Minibinder replacements against a Nitrospirota nucleotidyltransferase domain

The target is a polymerase beta nucleotidyltransferase domain-containing protein from unclassified Nitrospirota.

Target sequence: MKEKIQKIFSAELVHKKLTEAFHVKFVVLFGSMASGAIKQDSDVDLGIFFEKKLAKKQEKEFVKYLKNLLQVDRLDAVCLNDASCSLRYELTQNGILLYEHHEDDYLSFCIRTFKQFEEMNFLNRHYYEMKIQELKEVG

Starting minibinder: GVEEAIQLFSKAIASGKIRNHMFAVLYVIGELRKNGLADASDEETLKAARPVKRLLEKALKEYEASQ

Here is the predicted structure of the unmutated complex.
Amino acid sequence: MKEKIQKIFSAELVHKKLTEAFHVKFVVLFGSMASGAIKQDSDVDLGIFFEKKLAKKQEKEFVKYLKNLLQVDRLDAVCLNDASCSLRYELTQNGILLYEHHEDDYLSFCIRTFKQFEEMNFLNRHYYEMKIQELKEVG
Amino acid sequence: GVEEAIQLFSKAIASGKIRNHMFAVLYVIGELRKNGLADASDEETLKAARPVKRLLEKALKEYEASQ
Repeated sequence: MKEKIQKIFSAELVHKKLTEAFHVKFVVLFGSMASGAIKQDSDVDLGIFFEKKLAKKQEKEFVKYLKNLLQVDRLDAVCLNDASCSLRYELTQNGILLYEHHEDDYLSFCIRTFKQFEEMNFLNRHYYEMKIQELKEVG
Repeated sequence: GVEEAIQLFSKAIASGKIRNHMFAVLYVIGELRKNGLADASDEETLKAARPVKRLLEKALKEYEASQ
């Protein structure tokens, strides 16, 4: 499923539609499907960052477009422009970039999110340290 | 240090132990900030991080091609 979604988002016609019709800067797959904690009938969780936020009518059209494109009934599309720092940070930890309009649109978002998160909460730094220690023990 | 983190993550990605290279890039950003970039602008941080991102992306693509 993940690989299918990645392939769908690699199509040039999809890129053009996302950018020109919906002002999308990038799309990230997150949640259970991205992390590998997939259960049967898991939702597709997408984080979307827009150059300009969509009007409500456009939001409905966008969700309908995505559901048809992915051929899924259960889709959770989160606007990252309005997301909490905690949700954005979590997304950057396990998310898979599906599309970005310009090189490093997503890296820029990650840097801003990382800096804001460091200011708010040092405890998640410990998680990184534990993960690194595990990798060193393998080597 | 920054170089140690890059080598650690390049090895982990090449062996398939980590498949999300952006997790590694974020860790390296943390190391960059500890080692002189704590007060750097987002643009300065991006310029330092971009080569690391590209290197780790290459490692991931090479692993995926070998599967």

All structures and binding effects described here are computed predictions, and none has been measured.

The first candidate, F9E, is expected to be a stronger binder than the starting design. Phe9, in binder helix 1, packs against target Ile132 and Leu135, whereas Glu9 has no lasting target contact. Elsewhere, binder Phe23 gains target Gln93 and loses Tyr128, binder Arg33 adds packing on target Glu118, and binder Leu8 and Asn20 give up contacts. The benefit may come from this rearrangement. F9E is carried forward as the parent sequence, the best design so far.

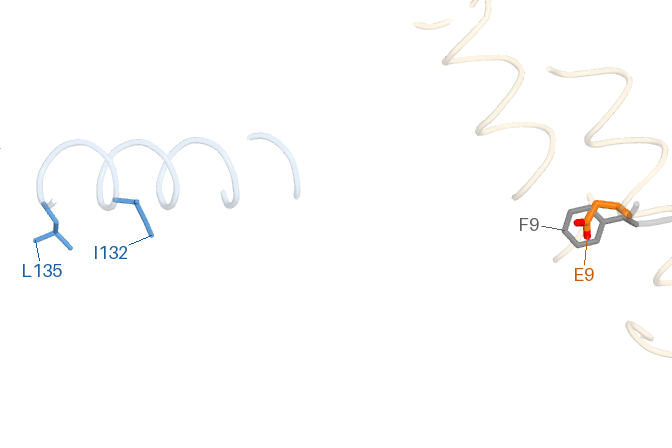
F9E beside target Ile132 and Leu135, with the old side chain gray, the new one orange and target residues blue. Here and below, any dashes link polar atoms that lie close in one sampled model; the description keeps to bonds found in a majority of the models.

With R33Y, the design is expected to be a much weaker binder than the parent sequence. Arg33, in helix 2, packs on target Phe114, Lys115 and Glu118 and forms a salt bridge with Glu118. Tyrosine keeps the packing and removes a positive charge from beside Lys115, but cannot form the bridge. That charge pairing seems to outweigh the new hydrogen bonds from binder Ser41 and Thr45 to Lys115.

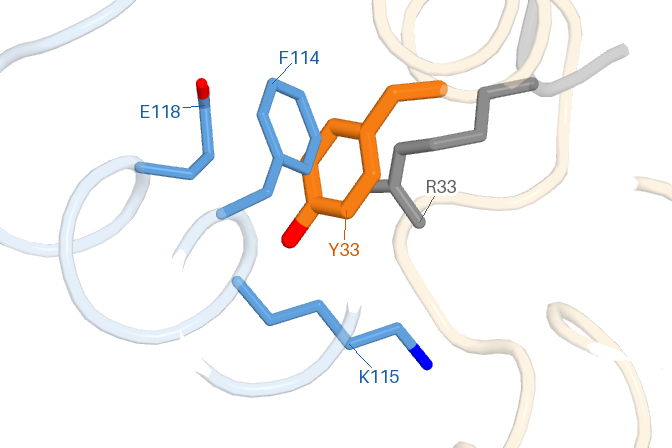
R33Y with target Phe114, Lys115 and Glu118.

S41D/D42K is expected to give a far weaker binder. In the parent sequence, loop residue Ser41 only grazes target Lys115, while Asp42 in helix 3 forms a salt bridge with it. The candidate has no reliable bound model. Swapping an attractive charge for a repulsive one at position 42 is a plausible cause, though the two replacements are not separated.

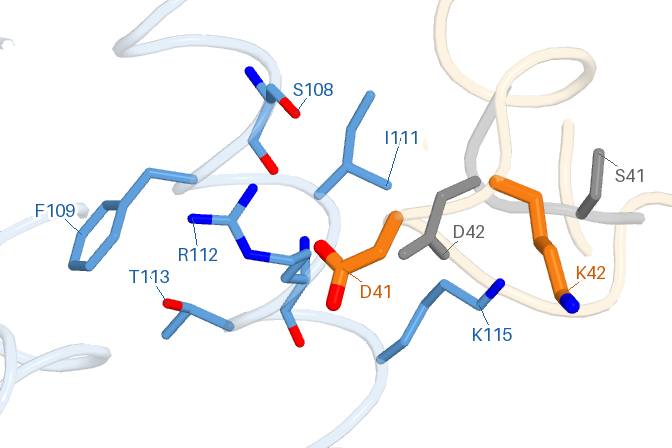
S41D/D42K overlaid on the parent pose, near target residues including Ile111, Arg112 and Lys115.

A much weaker binder is also expected from D42P/L46Y. Proline removes the acid that pairs with target Lys115, and tyrosine puts a large polar ring where binder Leu46, in helix 3, packs on target Asp104, Leu107 and Ile111. The complex cannot be modelled with confidence, and either replacement could be responsible.

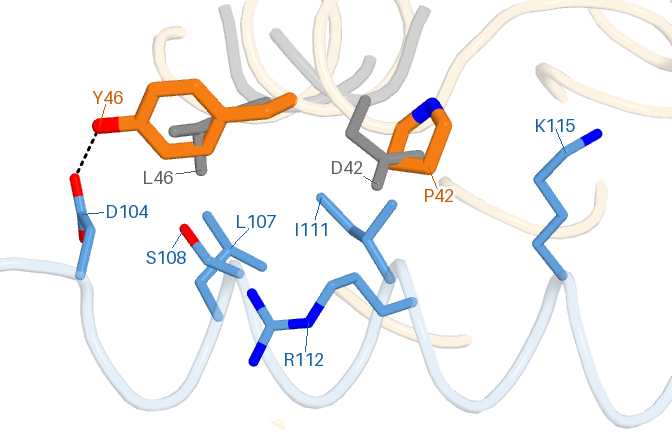
D42P/L46Y near target residues including Asp104, Leu107, Ile111 and Lys115.

The candidate A40K is expected to be a far weaker binder. Ala40, in the loop before helix 3, hydrogen-bonds to target Lys115 through its backbone. Lys40 makes only marginal contact, and gains elsewhere, including a hydrogen bond from binder Thr45 to Lys115, do not compensate. Since the lost bond uses the backbone, the larger side chain may act by changing how the loop sits.

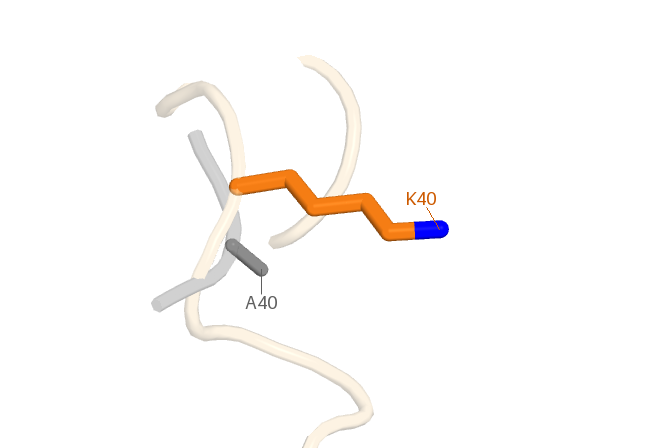
A40K, with no target residue close enough to be drawn.

M22D is expected to make the design a much weaker binder. Met22, in helix 2, lies against target Tyr106 and Leu107, and with aspartate there no dependable binding position emerges. A short, charged side chain probably covers this hydrophobic surface poorly and is costly to remove from water.

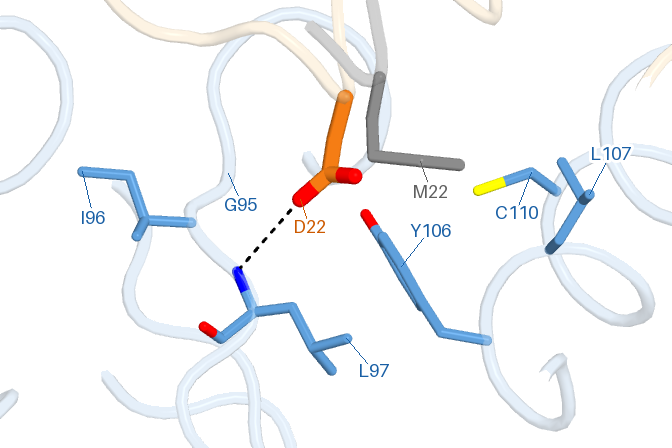
M22D among target residues including Tyr106, Leu107 and Cys110.

For I29L/R54Q, a weaker binder is expected. Ile29, in helix 2, packs on target Phe114. Leucine keeps that contact and adds packing and a backbone hydrogen bond to target Tyr128 as the binder shifts position. In helix 3, Gln54 scarcely reaches target Glu103, with which Arg54 forms a salt bridge. The shift or the lost interaction may offset the new contacts.

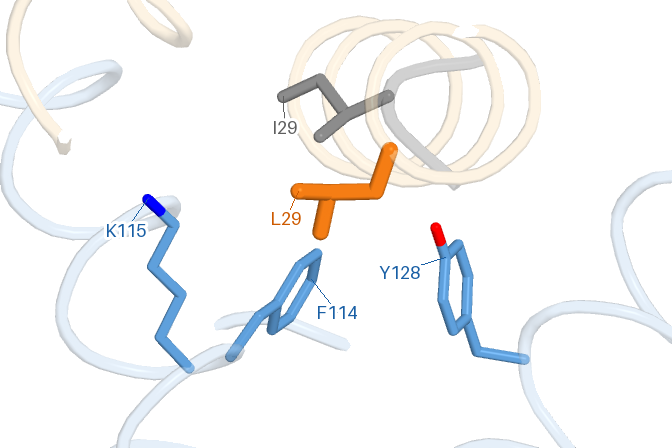
I29L with target Phe114, Lys115 and Tyr128, the parent binder overlaid on the new pose.

The pair F23S/R50Y is expected to be a weaker binder. Ser23, in helix 2, still contacts target Gln93 as phenylalanine does. Tyr50, in helix 3, keeps the packing of Arg50 on target Asp104 but loses its salt bridge. Binder Leu46 also leaves Asp104, and binder Arg54 loses its bridge to Glu103. The lost contacts cluster on this acidic patch, suggesting a role for position 50 without clearing Ser23.

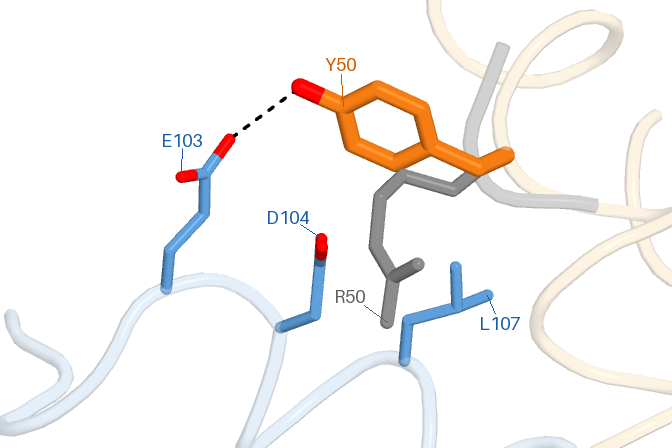
R50Y with target Glu103, Asp104 and Leu107.

R50Y/K53Q is expected to be a far weaker binder. Binder Arg50 and Lys53, a turn apart in helix 3, both form salt bridges with target Asp104, and Lys53 also packs on Leu107. With both neutral, no convincing complex is predicted. The previous candidate has Tyr50 and still docks, which suggests that Lys53 matters at least when Arg50 is absent.

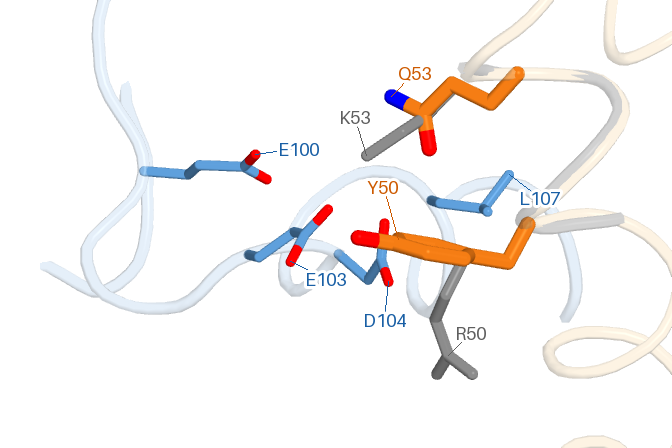
R50Y/K53Q overlaid on the parent pose, with target Glu100, Glu103, Asp104 and Leu107.

With N20E, the expectation is a weaker binder. Asn20, in the loop before helix 2, hydrogen-bonds to the backbone of target Gly95, whereas glutamate packs on target Ile96 instead. Binder Lys53 gains a salt bridge to target Glu100, but binder Leu46 and Arg50 lose packing on Asp104. The short amide of asparagine seems better matched to the target backbone.

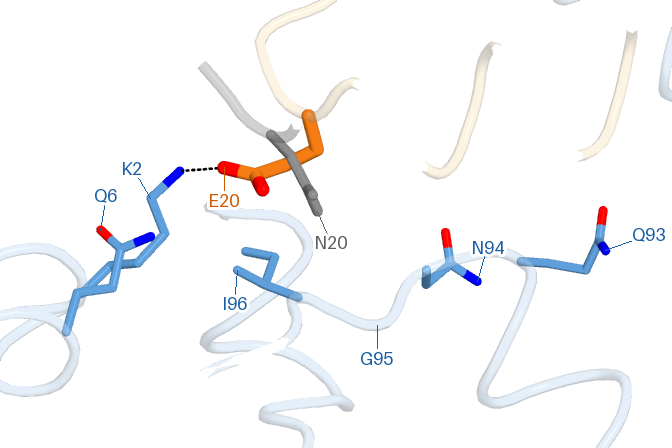
N20E near target residues including Asn94, Gly95 and Ile96.

L26V/A40L is expected to produce a much weaker binder. Leu26, in helix 2, packs on target Thr92 and Cys110, while the shorter valine meets Phe114 in a shifted pose. Leu40 loses the backbone hydrogen bond to target Lys115, and binder Leu46 leaves target Asp104. The loop change echoes A40K, so the cost of Val26 alone is unknown.

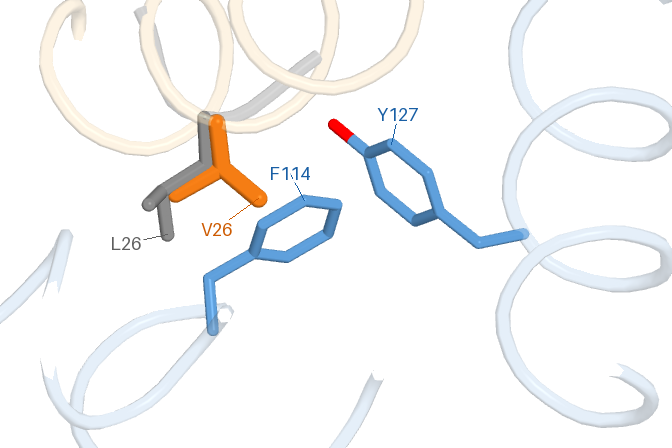
L26V with target Phe114 and Tyr127, the parent binder overlaid on the new pose.

The candidate D42G/K53Y is expected to be a far weaker binder. Glycine gives up the salt bridge to target Lys115, and tyrosine gives up the one to Asp104 while still packing on Leu107. The binder moves: helix 1 gains contacts with target Ile132, Leu135 and Lys136, while helix 2 loses contacts with Thr92, Gln93 and Leu107. The two bridges may help hold helix 2 in place.

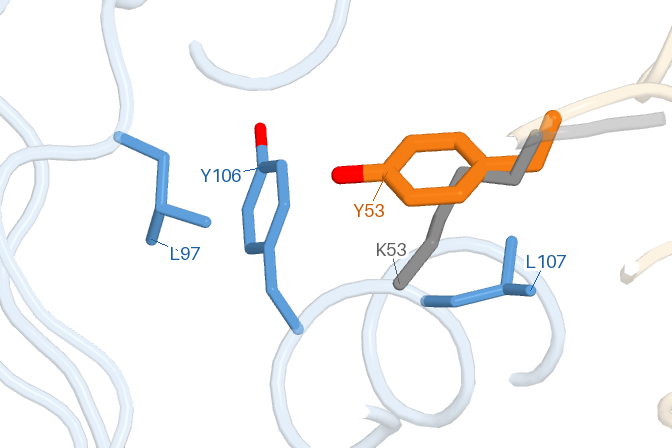
K53Y with target Leu97, Tyr106 and Leu107, the parent binder overlaid on the new pose.

A much weaker binder is expected of L46T/A49R. Binder Leu46 and Ala49, both in helix 3, pack on target Leu107, with Leu46 also reaching Asp104 and Ile111. The candidate yields no trustworthy bound structure. Threonine may cover too little of this largely nonpolar surface, or the long, charged arginine may crowd it.

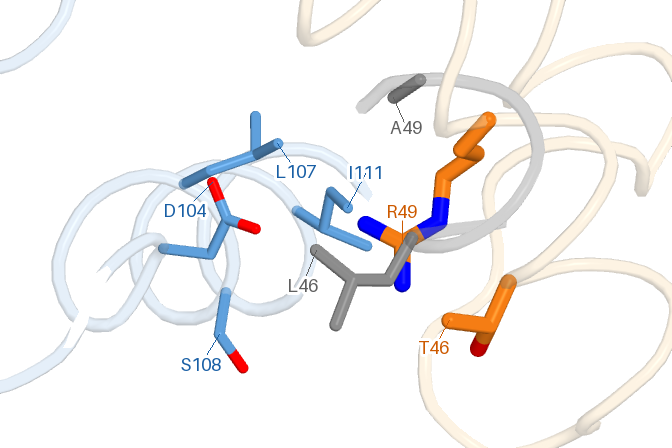
L46T/A49R overlaid on the parent pose, with target Asp104, Leu107, Ser108 and Ile111.

L46F is expected to be a weaker binder. Phenylalanine touches the same target residues as leucine, Asp104, Leu107 and Ile111, but neighbouring binder Arg50 loses its packing on Asp104. Together with the candidates containing tyrosine and threonine here, this suggests that the site favors the size and shape of leucine as well as its hydrophobicity.

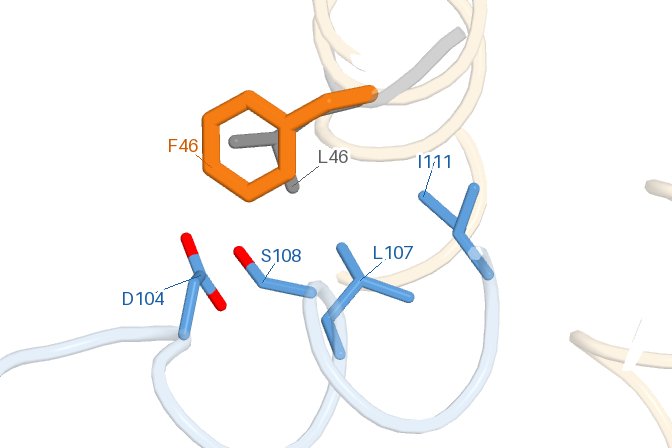
L46F with target Asp104, Leu107, Ser108 and Ile111.

Combining M22P/T45I is expected to give a far weaker binder. Binder Met22 packs on target Tyr106 and Leu107, and Thr45, in helix 3, on target Ile111. The prediction finds no reliable placement for the candidate. Proline, like aspartate, lacks the long nonpolar chain of methionine and may also distort helix 2, but the effect of Ile45 is not isolated.

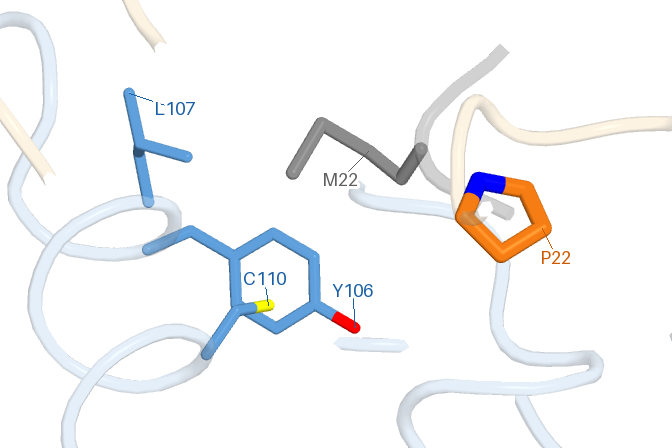
M22P overlaid on the parent pose, with target Tyr106, Leu107 and Cys110.

A40S/R50E is expected to be a much weaker binder. Serine alters the loop position whose backbone bonds to target Lys115, and glutamate sets a negative charge where binder Arg50 pairs with target Asp104. The bound arrangement is too uncertain to read new contacts from. Repulsion from the acidic patch is plausible, and the loop replacement may contribute.

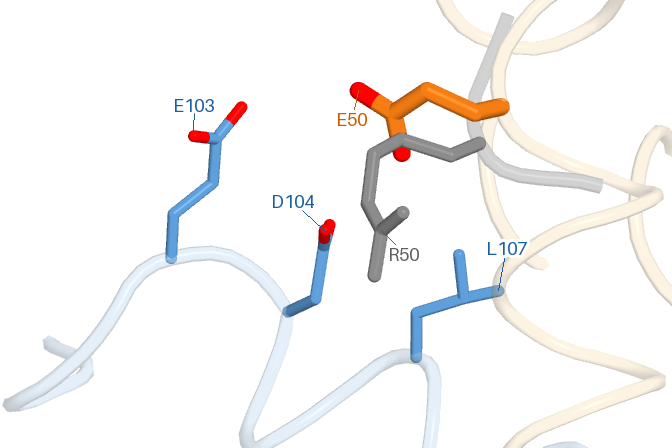
R50E overlaid on the parent pose, with target Glu103, Asp104 and Leu107.

The replacement N20Q is expected to leave a weaker binder. Glutamine packs on target Asn94 but loses the hydrogen bond to the Gly95 backbone, although binder Met22 gains contact with target Cys110. Neutral glutamine and charged glutamate are both one carbon longer than asparagine and both lose this bond, so length appears to matter.

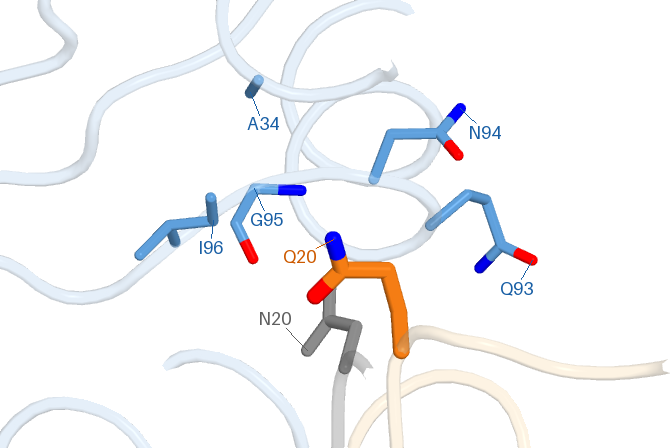
N20Q near target residues including Gln93, Asn94 and Gly95.

F23R/R54H is expected to be a stronger binder than the parent sequence. Arg23 packs on target Gln93 as phenylalanine does, and His54 trades the salt bridge with target Glu103 for a hydrogen bond. Binder Met22 gains target Cys110, and binder Leu26 exchanges target Thr92 for Phe114. Arginine may suit the polar surroundings of Gln93, and helix 2 may settle better, but neither replacement can be credited alone. Both are carried forward.

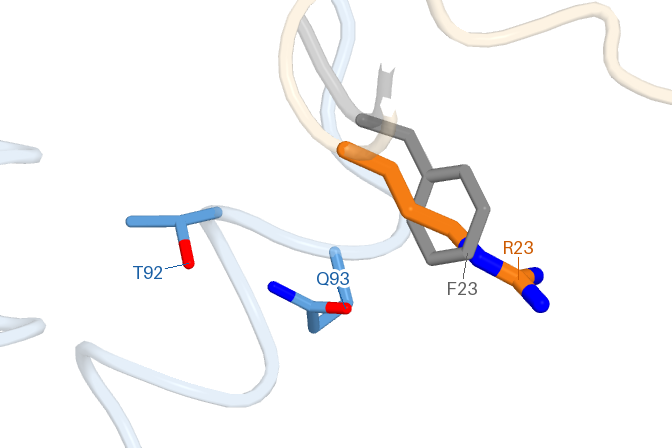
F23R with target Thr92 and Gln93.

The best design overall is F9E/F23R/R54H, which has a confidently predicted interface and is expected to be a much stronger binder than the starting design.

Final sequence: GVEEAIQLESKAIASGKIRNHMRAVLYVIGELRKNGLADASDEETLKAARPVKHLLEKALKEYEASQ

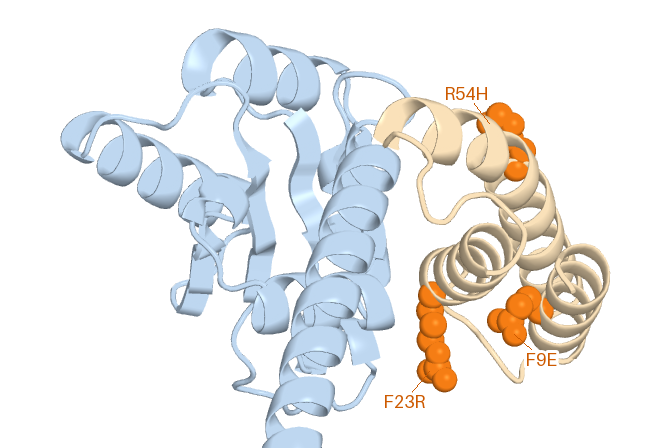
The whole final complex, with the target pale blue, the binder pale orange and side chains that differ from the start as orange spheres.

The predictions favor a binder whose helices 2 and 3 cover target Tyr106, Leu107, Cys110, Ile111 and Phe114 with aliphatic side chains. Binder Met22 and Leu46 have the clearest support, with Leu26, Ile29 and Thr45 completing the surface. Around it they favor complementary charges: binder Arg33 for target Glu118, Asp42 for Lys115, and Arg50 and Lys53 for Asp104, although only Arg33 is tested alone. Binder Asn20 supplies a short amide for the backbone of target Asn94 and Gly95, and a small Ala40 preserves the loop's bond to Lys115.

Positions 9, 23 and 54 allow more freedom. Glutamate is favored over phenylalanine at 9, and Arg23 is favored together with His54, which keeps a polar link to target Glu103. The predictions argue against an acid at binder position 22, rings at 46, longer side chains at 20 or 40, and removing or reversing the charges that face target Asp104, Lys115 and Glu118.